Engineer: Which surface of the target, the DNA-binding transcriptional regulator BasR, does the binder cover?

Analyst: It covers one face of the first helix, the loop and strand that follow, and neighbouring loop and helix patches. The surface mixes hydrophobic and charged side chains.

Engineer: The target sequence is: MRWKSYTARIRALLRRHNNQGESELIVGNLTLNMGRRQVWMSGEELILTPKEYALLSRLMLKAGSPVHREILYNDIYNWDNEPSTNTLEVHIHNLRDKVGKARIRTVRGFGYMLVANEEN

The starting design, a 64-residue helical minibinder, is: HMSAAERRRHIREFSQLADDLEVIMILYYRRERENGGLSRRDRATLRELEDSYAWDQRQIRALQ

In silico complex, binder last:
């Protein structure tokens, strides 16, 4: 059986669940609405670039668990394209400025993690 | 028969799909924990996600 038919079925499955009413996730003072592609912090909408949204949404979905940098990199770049202008580190830096530097930890040699609890 | 570059491209594609599936599976596991179980529909959906994840992981291993 061909990979194309399997991957198409997987993508359809993913789309079905990413766009349904189960789109809201709360992590501390952050609220993610995947259907509207919006994030709120303490009741105020964060103004995010599409790349910042992609990074933050992935980190929130896996809050408390590290996300490998390659996954995050692929989220902000098409894998048919070379990375061309900005590094993942630049987008993480800008995101930290918006959500708080302590909210996103560098996991040395691996990637990044959103802190599940904003206190301590 | 596949070139090394082509193999690496497919591994990246499958790895992205695996992580996408995993984050949705995490939502179902949270619901199961919070509600003390899943509805029949949700359990069937989670099984479909898990089967897809397992298939995807097998492709990655086969290409490495």
């Amino acid at each position: 059986m061909r990979w194309k038919s399997y991957t198409a079925r997987i993508r359809a499955l993913l789309r079905r669940h990413n766009n349904q009413g189960e789109s809201e996730l709360i992590v501390g003072n952050l609220t993610l609405n995947m259907g509207r592609r919006q994030v709120w912090m303490s009741g105020e909408e964060l103004i995010l670039t599409p790349k910042e949204y992609a990074l933050l949404s992935r980190l929130m979905l896996k809050a408390g668990s590290p996300v490998h940098r390659e996954i995050l990199y692929n989220d902000i770049y098409n894998w048919d394209n070379e990375p061309s202008t900005n590094t993942l580190e630049v987008h993480i830096h800008n995101l930290r400025d918006k959500v708080g530097k302590a909210r996103i930890r560098t996991v040395r040699g691996f990637g990044y993690m959103l802190v599940a609890n904003e206190e301590n | 028969h596949m070139s090394a570059a082509e193999r690496r491209r497919h591994i990246r594609e499958f790895s992205q799909l695996a992580d996408d599936l995993e984050v949705i599976m995490i939502l179902y596991y949270r619901r199961e924990r919070e509600n003390g179980g899943l509805s029949r529909r949700d359990r069937a959906t989670l099984r479909e996600l898990e089967d897809s994840y397992a298939w995807d992981q097998r492709q990655i291993r086969a290409l490495q």

How are mutants judged?

Analyst: All structures and effects on binding are computed, with nothing measured. Each mutant is compared with the parent, the best design so far.

Engineer: What does L27N, in the binder's first helix, do?

Analyst: It ranks far better and becomes the parent. The starting design has no reliable predicted placement on the target, whereas Asn27 hydrogen-bonds to the backbone of target Glu22 and Glu24. Its amide probably anchors the binder to this loop, which leucine's side chain cannot do.

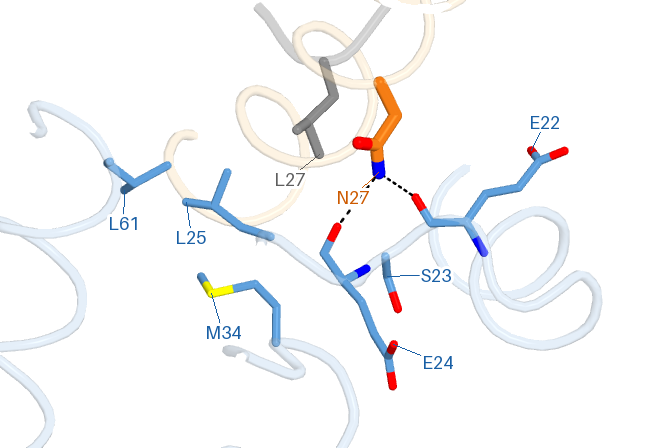
L27N is shown near target Glu22, Ser23 and Glu24, with the old side chain gray, the new one orange and target residues blue. Dashes in these pictures mark polar contacts in a single prediction; the text counts only contacts that most of the models share.

Engineer: And L21M, earlier in that helix?

Analyst: The mutant ranks about the same, so the parent stays. Leu21 rests against target Ile10 and Leu14, while methionine keeps only Ile10. Another hydrophobic side chain seems acceptable on this patch.

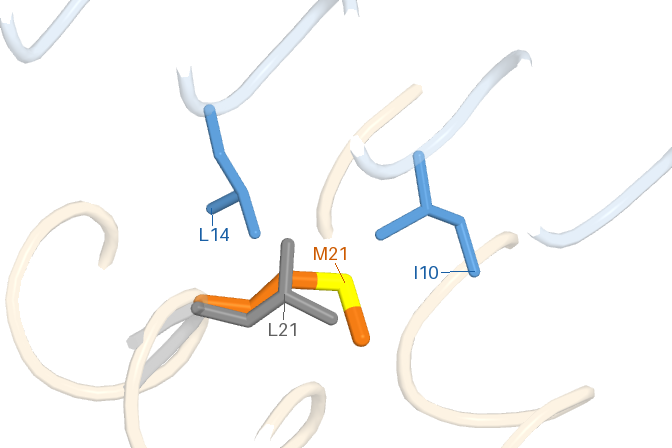
L21M is shown with target Ile10 and Leu14.

Engineer: What about its neighbour, with E22I?

Analyst: That ranks far worse. The binder's Glu22 lies against target Leu61 and forms a salt bridge with Lys62. With isoleucine, the binder can no longer be placed reliably. A branched hydrophobic residue may be a poor substitute for an acid beside this positive charge.

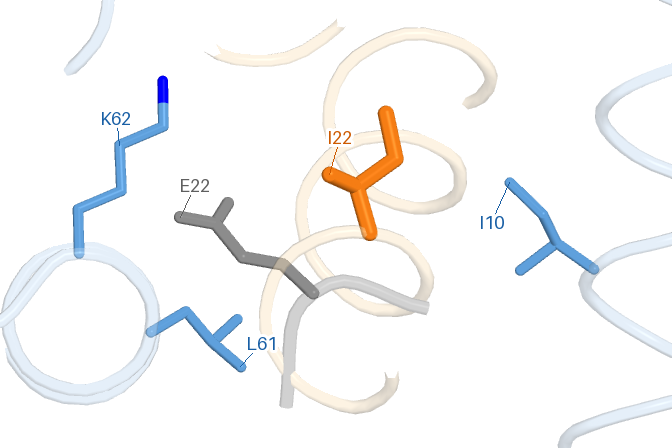
E22I is shown with target Ile10, Leu61 and Lys62.

Engineer: How does Y29R, also in the first helix, fare?

Analyst: It ranks better and joins Asn27 in the parent. Neither tyrosine nor arginine touches the target consistently, so the contacts don't explain the gain.

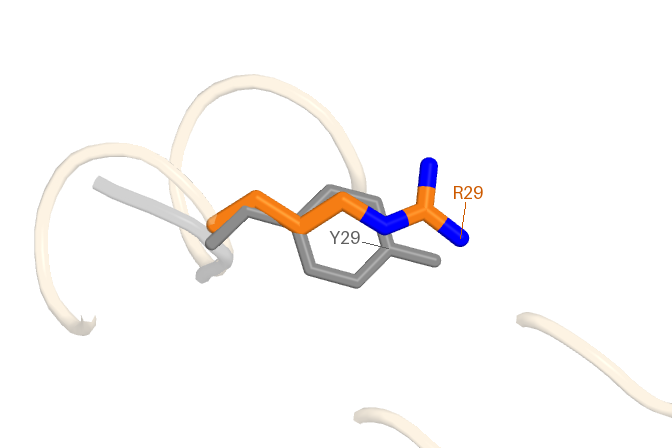
Y29R is shown with no target residue close enough to draw.

Engineer: What about D19A with L63E, one in each helix?

Analyst: The pair ranks lower. Asp19 forms a salt bridge with target Arg58 and contacts Leu61, while alanine only grazes Met34 and Leu61. Glu63 gives up leucine's contact with target Trp3, which the binder's Met2 and Gln59 also lose. A new salt bridge from binder Asp20 to target Arg37 doesn't compensate. Either mutation could be responsible.

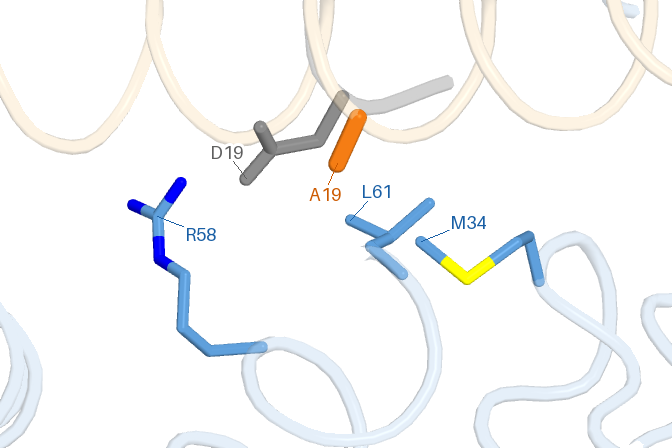
D19A is shown with target Met34, Arg58 and Leu61.

Engineer: What happens with E22D?

Analyst: The ranking is essentially unchanged, and the parent keeps glutamate. The shorter aspartate still contacts target Leu61 but loses the bridge to Lys62. That bridge therefore looks dispensable, and isoleucine's problem may be its shape or its lack of charge.

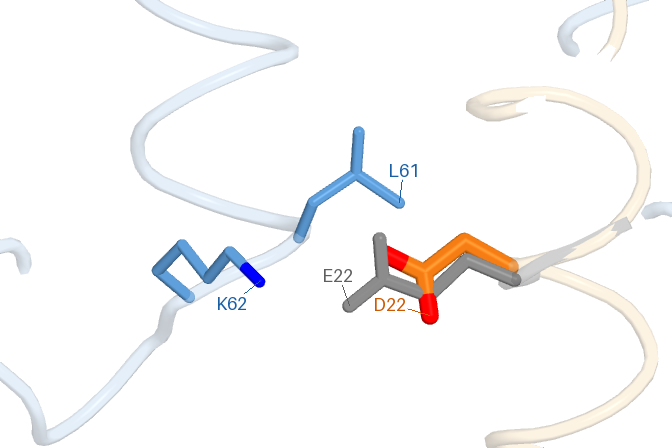
E22D is shown with target Leu61 and Lys62.

Engineer: And E48F, in the second helix?

Analyst: This mutant ranks worse. Phenylalanine keeps glutamate's contact with target Leu13 and adds Arg9. Elsewhere, though, binder Phe14 loses target Thr7 and binder Leu17 loses Arg11. The bulky ring may shift the binder enough to loosen its first helix.

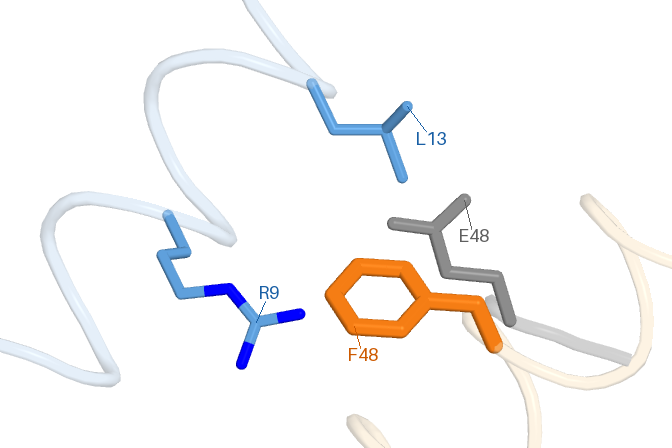
E48F is shown with target Arg9 and Leu13.

Engineer: What does the reversal N27L do in the present parent?

Analyst: It ranks far lower. The backbone hydrogen bonds to target Glu22 and Glu24 vanish, leaving leucine just brushing Glu24, and binder Val23 loses target Leu25. This supports the idea that asparagine holds this end of the interface in place.

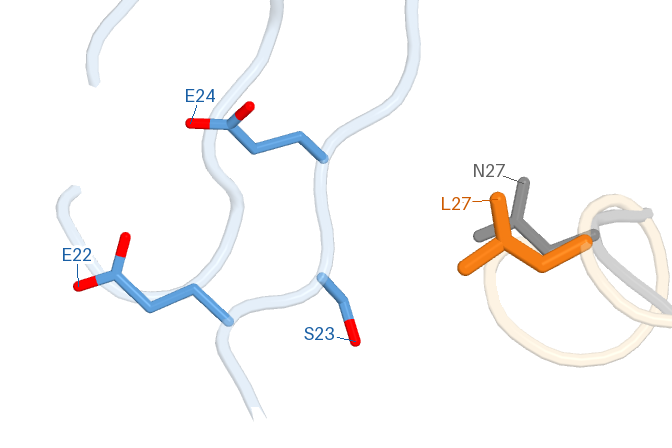
N27L is shown with target Glu22, Ser23 and Glu24.

Engineer: How about D19G?

Analyst: It ranks worse than the parent. Glycine loses the salt bridge to target Arg58 and hardly meets Met34 or Leu61, although binder Gln16 gains a contact with target Arg37. Losing the acid is a plausible cause, shared with the alanine mutant, and glycine may also loosen the helix.

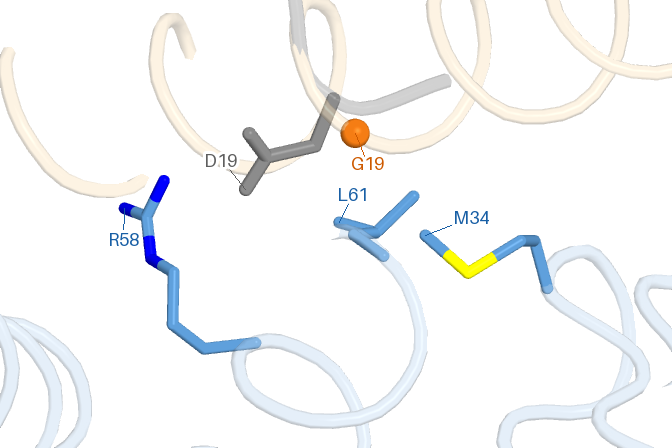
D19G is shown with target Met34, Arg58 and Leu61.

Engineer: And R12V, earlier in the first helix?

Analyst: It ranks level with the parent and isn't kept. Arg12 lies against target Trp79, and valine has no lasting contact, so that interaction appears to contribute little.

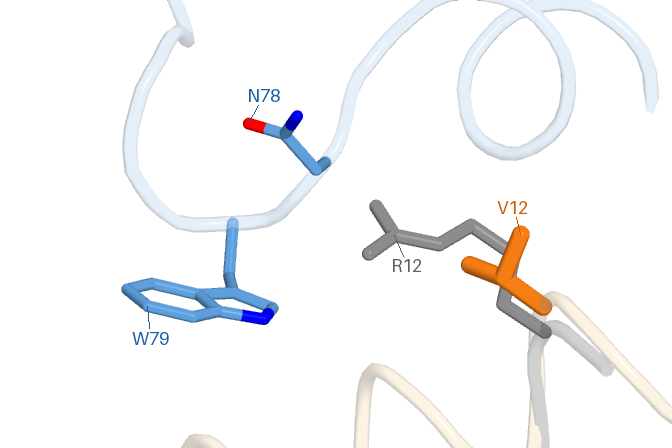
R12V is shown with target Asn78 and Trp79.

Engineer: What about R8K, a turn earlier?

Analyst: The ranking hardly moves, and the parent stays. Arg8 has no persistent partner on the target, and lysine, with the same charge, only skims Asn81.

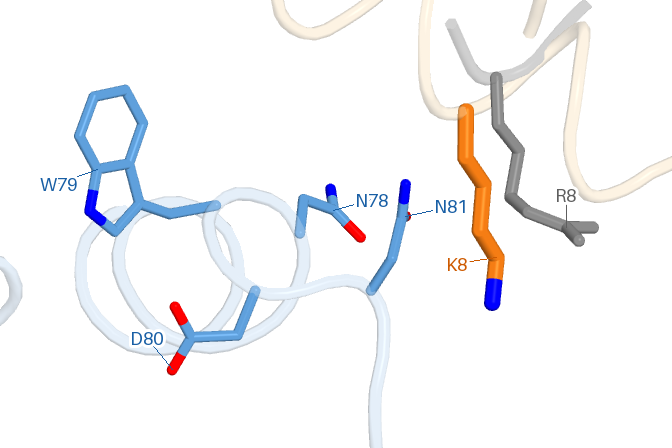
R8K is shown with target Asn78, Trp79, Asp80 and Asn81.

Engineer: And R8W at the same position?

Analyst: That also ranks about the same and is left behind. Tryptophan makes only glancing contact with target Trp79. Such different side chains being tolerated suggests that position 8 lies outside the working interface.

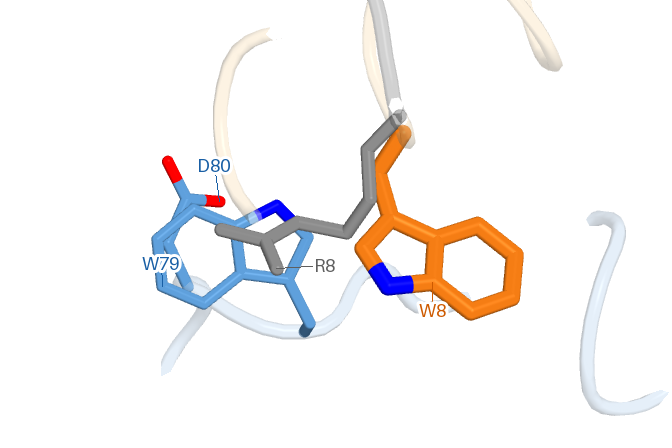
R8W is shown with target Trp79 and Asp80.

Engineer: How does L17M, midway along that helix, compare?

Analyst: It ranks on a par with the parent, which keeps leucine. Both side chains sit against target Thr7, Ile10 and Arg11, so flexible, hydrophobic methionine seems to fill the same space.

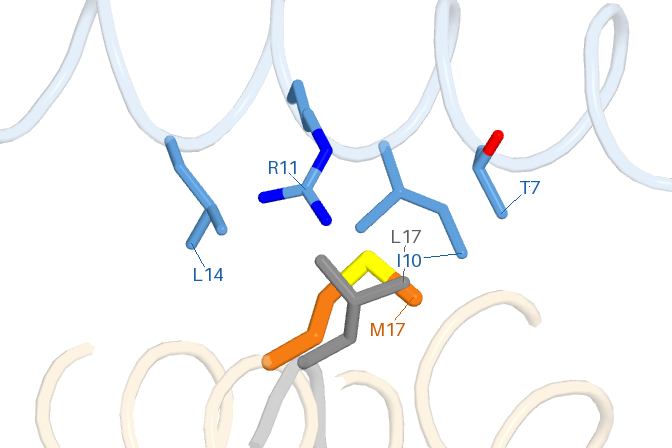
L17M is shown with target Thr7, Ile10, Arg11 and Leu14.

Engineer: What does N27I do?

Analyst: The mutant ranks far worse. Isoleucine only brushes target Glu22 and Glu24, where asparagine makes hydrogen bonds, and binder Val23 loses target Ser23 and Leu25. With both hydrophobic replacements ranking so low, the loop appears to need a hydrogen-bonding partner.

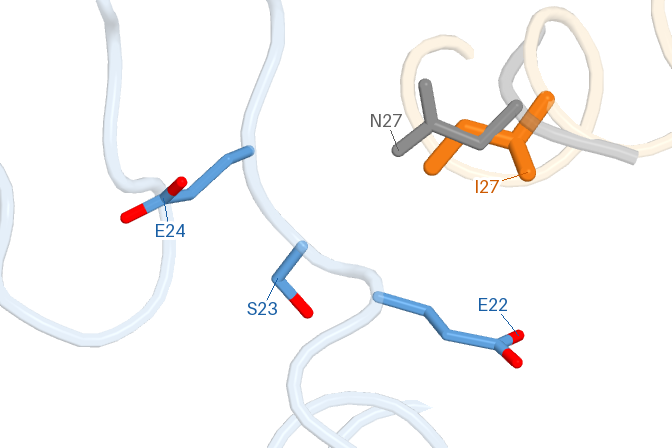
N27I is shown with target Glu22, Ser23 and Glu24.

Engineer: And L17M combined with I26T?

Analyst: Together they rank lower. Met17 keeps target Thr7 and Ile10 but loses Arg11. Ile26 rests on target Leu25, which the smaller, polar threonine scarcely reaches, while binder Ile24 gains target Met34. Since L17M alone is neutral, I26T is the likelier cause, though the two may interact.

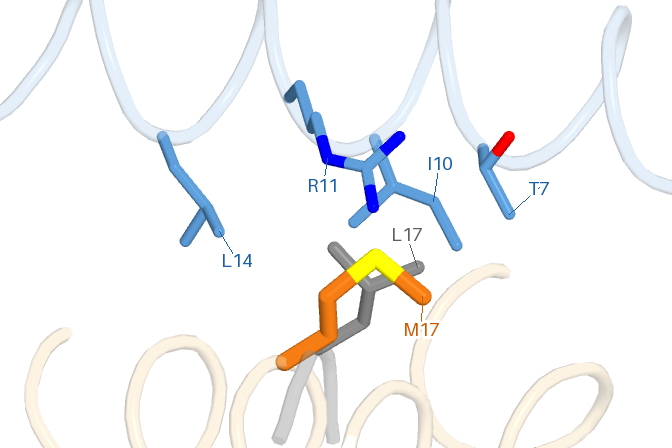
L17M is shown with target Thr7, Ile10, Arg11 and Leu14.

Engineer: How does L21Q fare?

Analyst: It ranks far lower. Glutamine still touches target Ile10 and Leu14, but binder Phe14 and Trp55 lose target Thr7, and binder Leu17 loses Ile10. Binder Ser52 does gain target Tyr6. Because methionine is tolerated, the likely trouble is a polar amide on a hydrophobic patch.

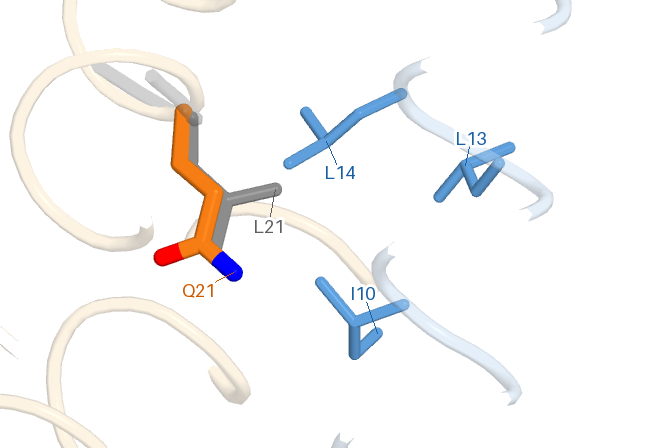
L21Q is shown with target Ile10, Leu13 and Leu14.

Engineer: What about D19E?

Analyst: It ranks about the same, so aspartate stays. Glutamate keeps the Arg58 salt bridge and the Leu61 contact, and adds a hydrogen bond to target Ser57. Binder Asp20 and Ile24 also gain target Arg37 and Met34, respectively. However, Glu19 approaches the like charge of target Asp75, which may offset these gains.

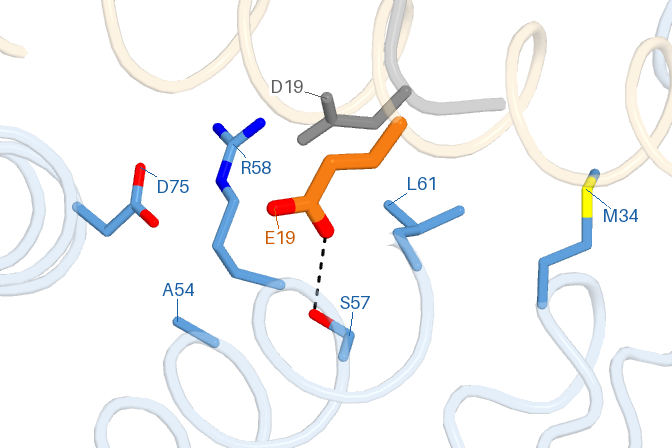
D19E is shown with target Ser57, Arg58, Leu61 and Asp75.

Engineer: And D20Q in the first helix with D56L in the second?

Analyst: This mutant ranks higher, and both mutations enter the parent. Gln20 keeps aspartate's contact with target Leu14 and adds Met34. Leu56 reaches target Ile10, where aspartate has no regular partner. Binder Asp19 also gains target Met34, and binder Glu48 forms a salt bridge with target Arg16. Removing charges beside hydrophobic surface plausibly helps, but neither mutation can be credited alone.

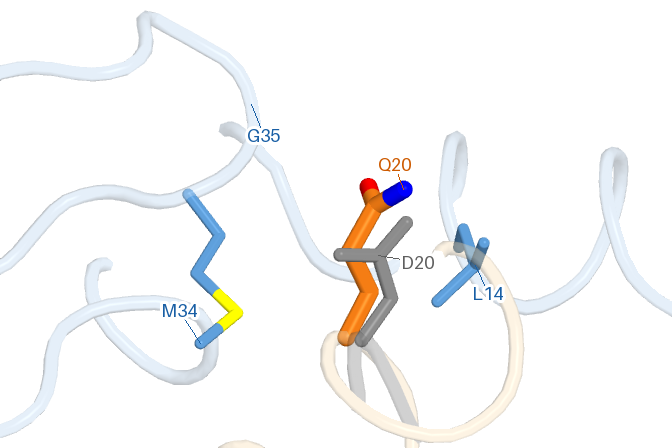
D20Q is shown with target Leu14, Met34 and Gly35.

Engineer: What about Q20V with L56N?

Analyst: The pair ranks far worse. Val20 retains glutamine's contacts with target Leu14 and Met34. Asn56 only grazes target Ile10, which leucine covers, and binder Leu17 loses Ile10 too. Poorer burial of Ile10 may explain the drop, but valine also favors helices less than glutamine, and the effects can't be separated.

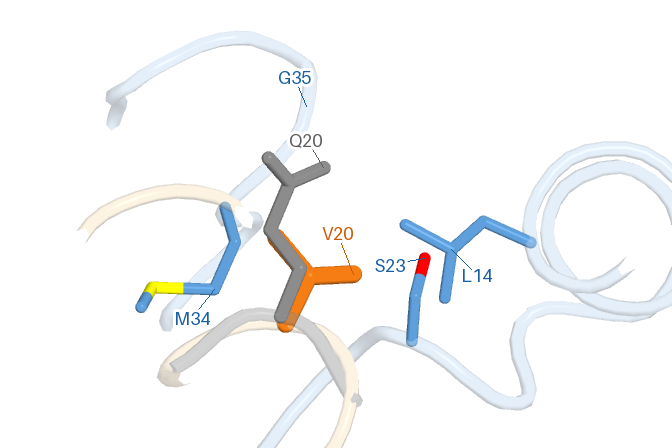
Q20V is shown with target Leu14, Ser23, Met34 and Gly35.

Engineer: Which design is best overall?

Analyst: The one carrying D20Q, L27N, Y29R and D56L. It ranks far better than the start, and its interface is predicted with confidence.

Its sequence is: HMSAAERRRHIREFSQLADQLEVIMINYRRRERENGGLSRRDRATLRELEDSYAWLQRQIRALQ

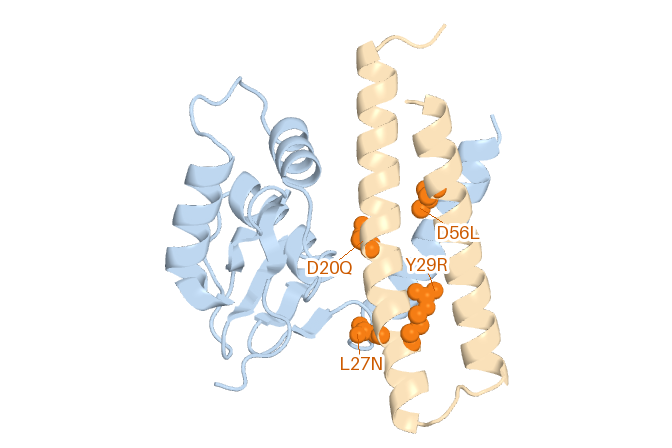
The final complex is shown with the target pale blue, the binder pale orange and the side chains that differ from the start as orange spheres.

Engineer: So what does this target want from a binder?

Analyst: The predictions favor asparagine at binder position 27, hydrogen-bonding to the backbone of target Glu22 and Glu24, with hydrophobic Ile26 beside it on target Leu25.

They also favor hydrophobic cover for the target's first helix. Leucine or methionine suits binder positions 17 and 21, around target Ile10, while binder Phe14, Trp55 and Leu63 meet target Trp3. Binder Gln20 and Leu56 are favored as a pair, and Arg29 helps for reasons that remain unclear.

Either acid suits binder positions 19 and 22, near target Arg58 and Lys62, and positions 8 and 12 appear tolerant. The predictions argue against leucine or isoleucine at 27, glutamine at 21, isoleucine at 22, glycine at 19, phenylalanine at 48, and valine at 20 together with asparagine at 56.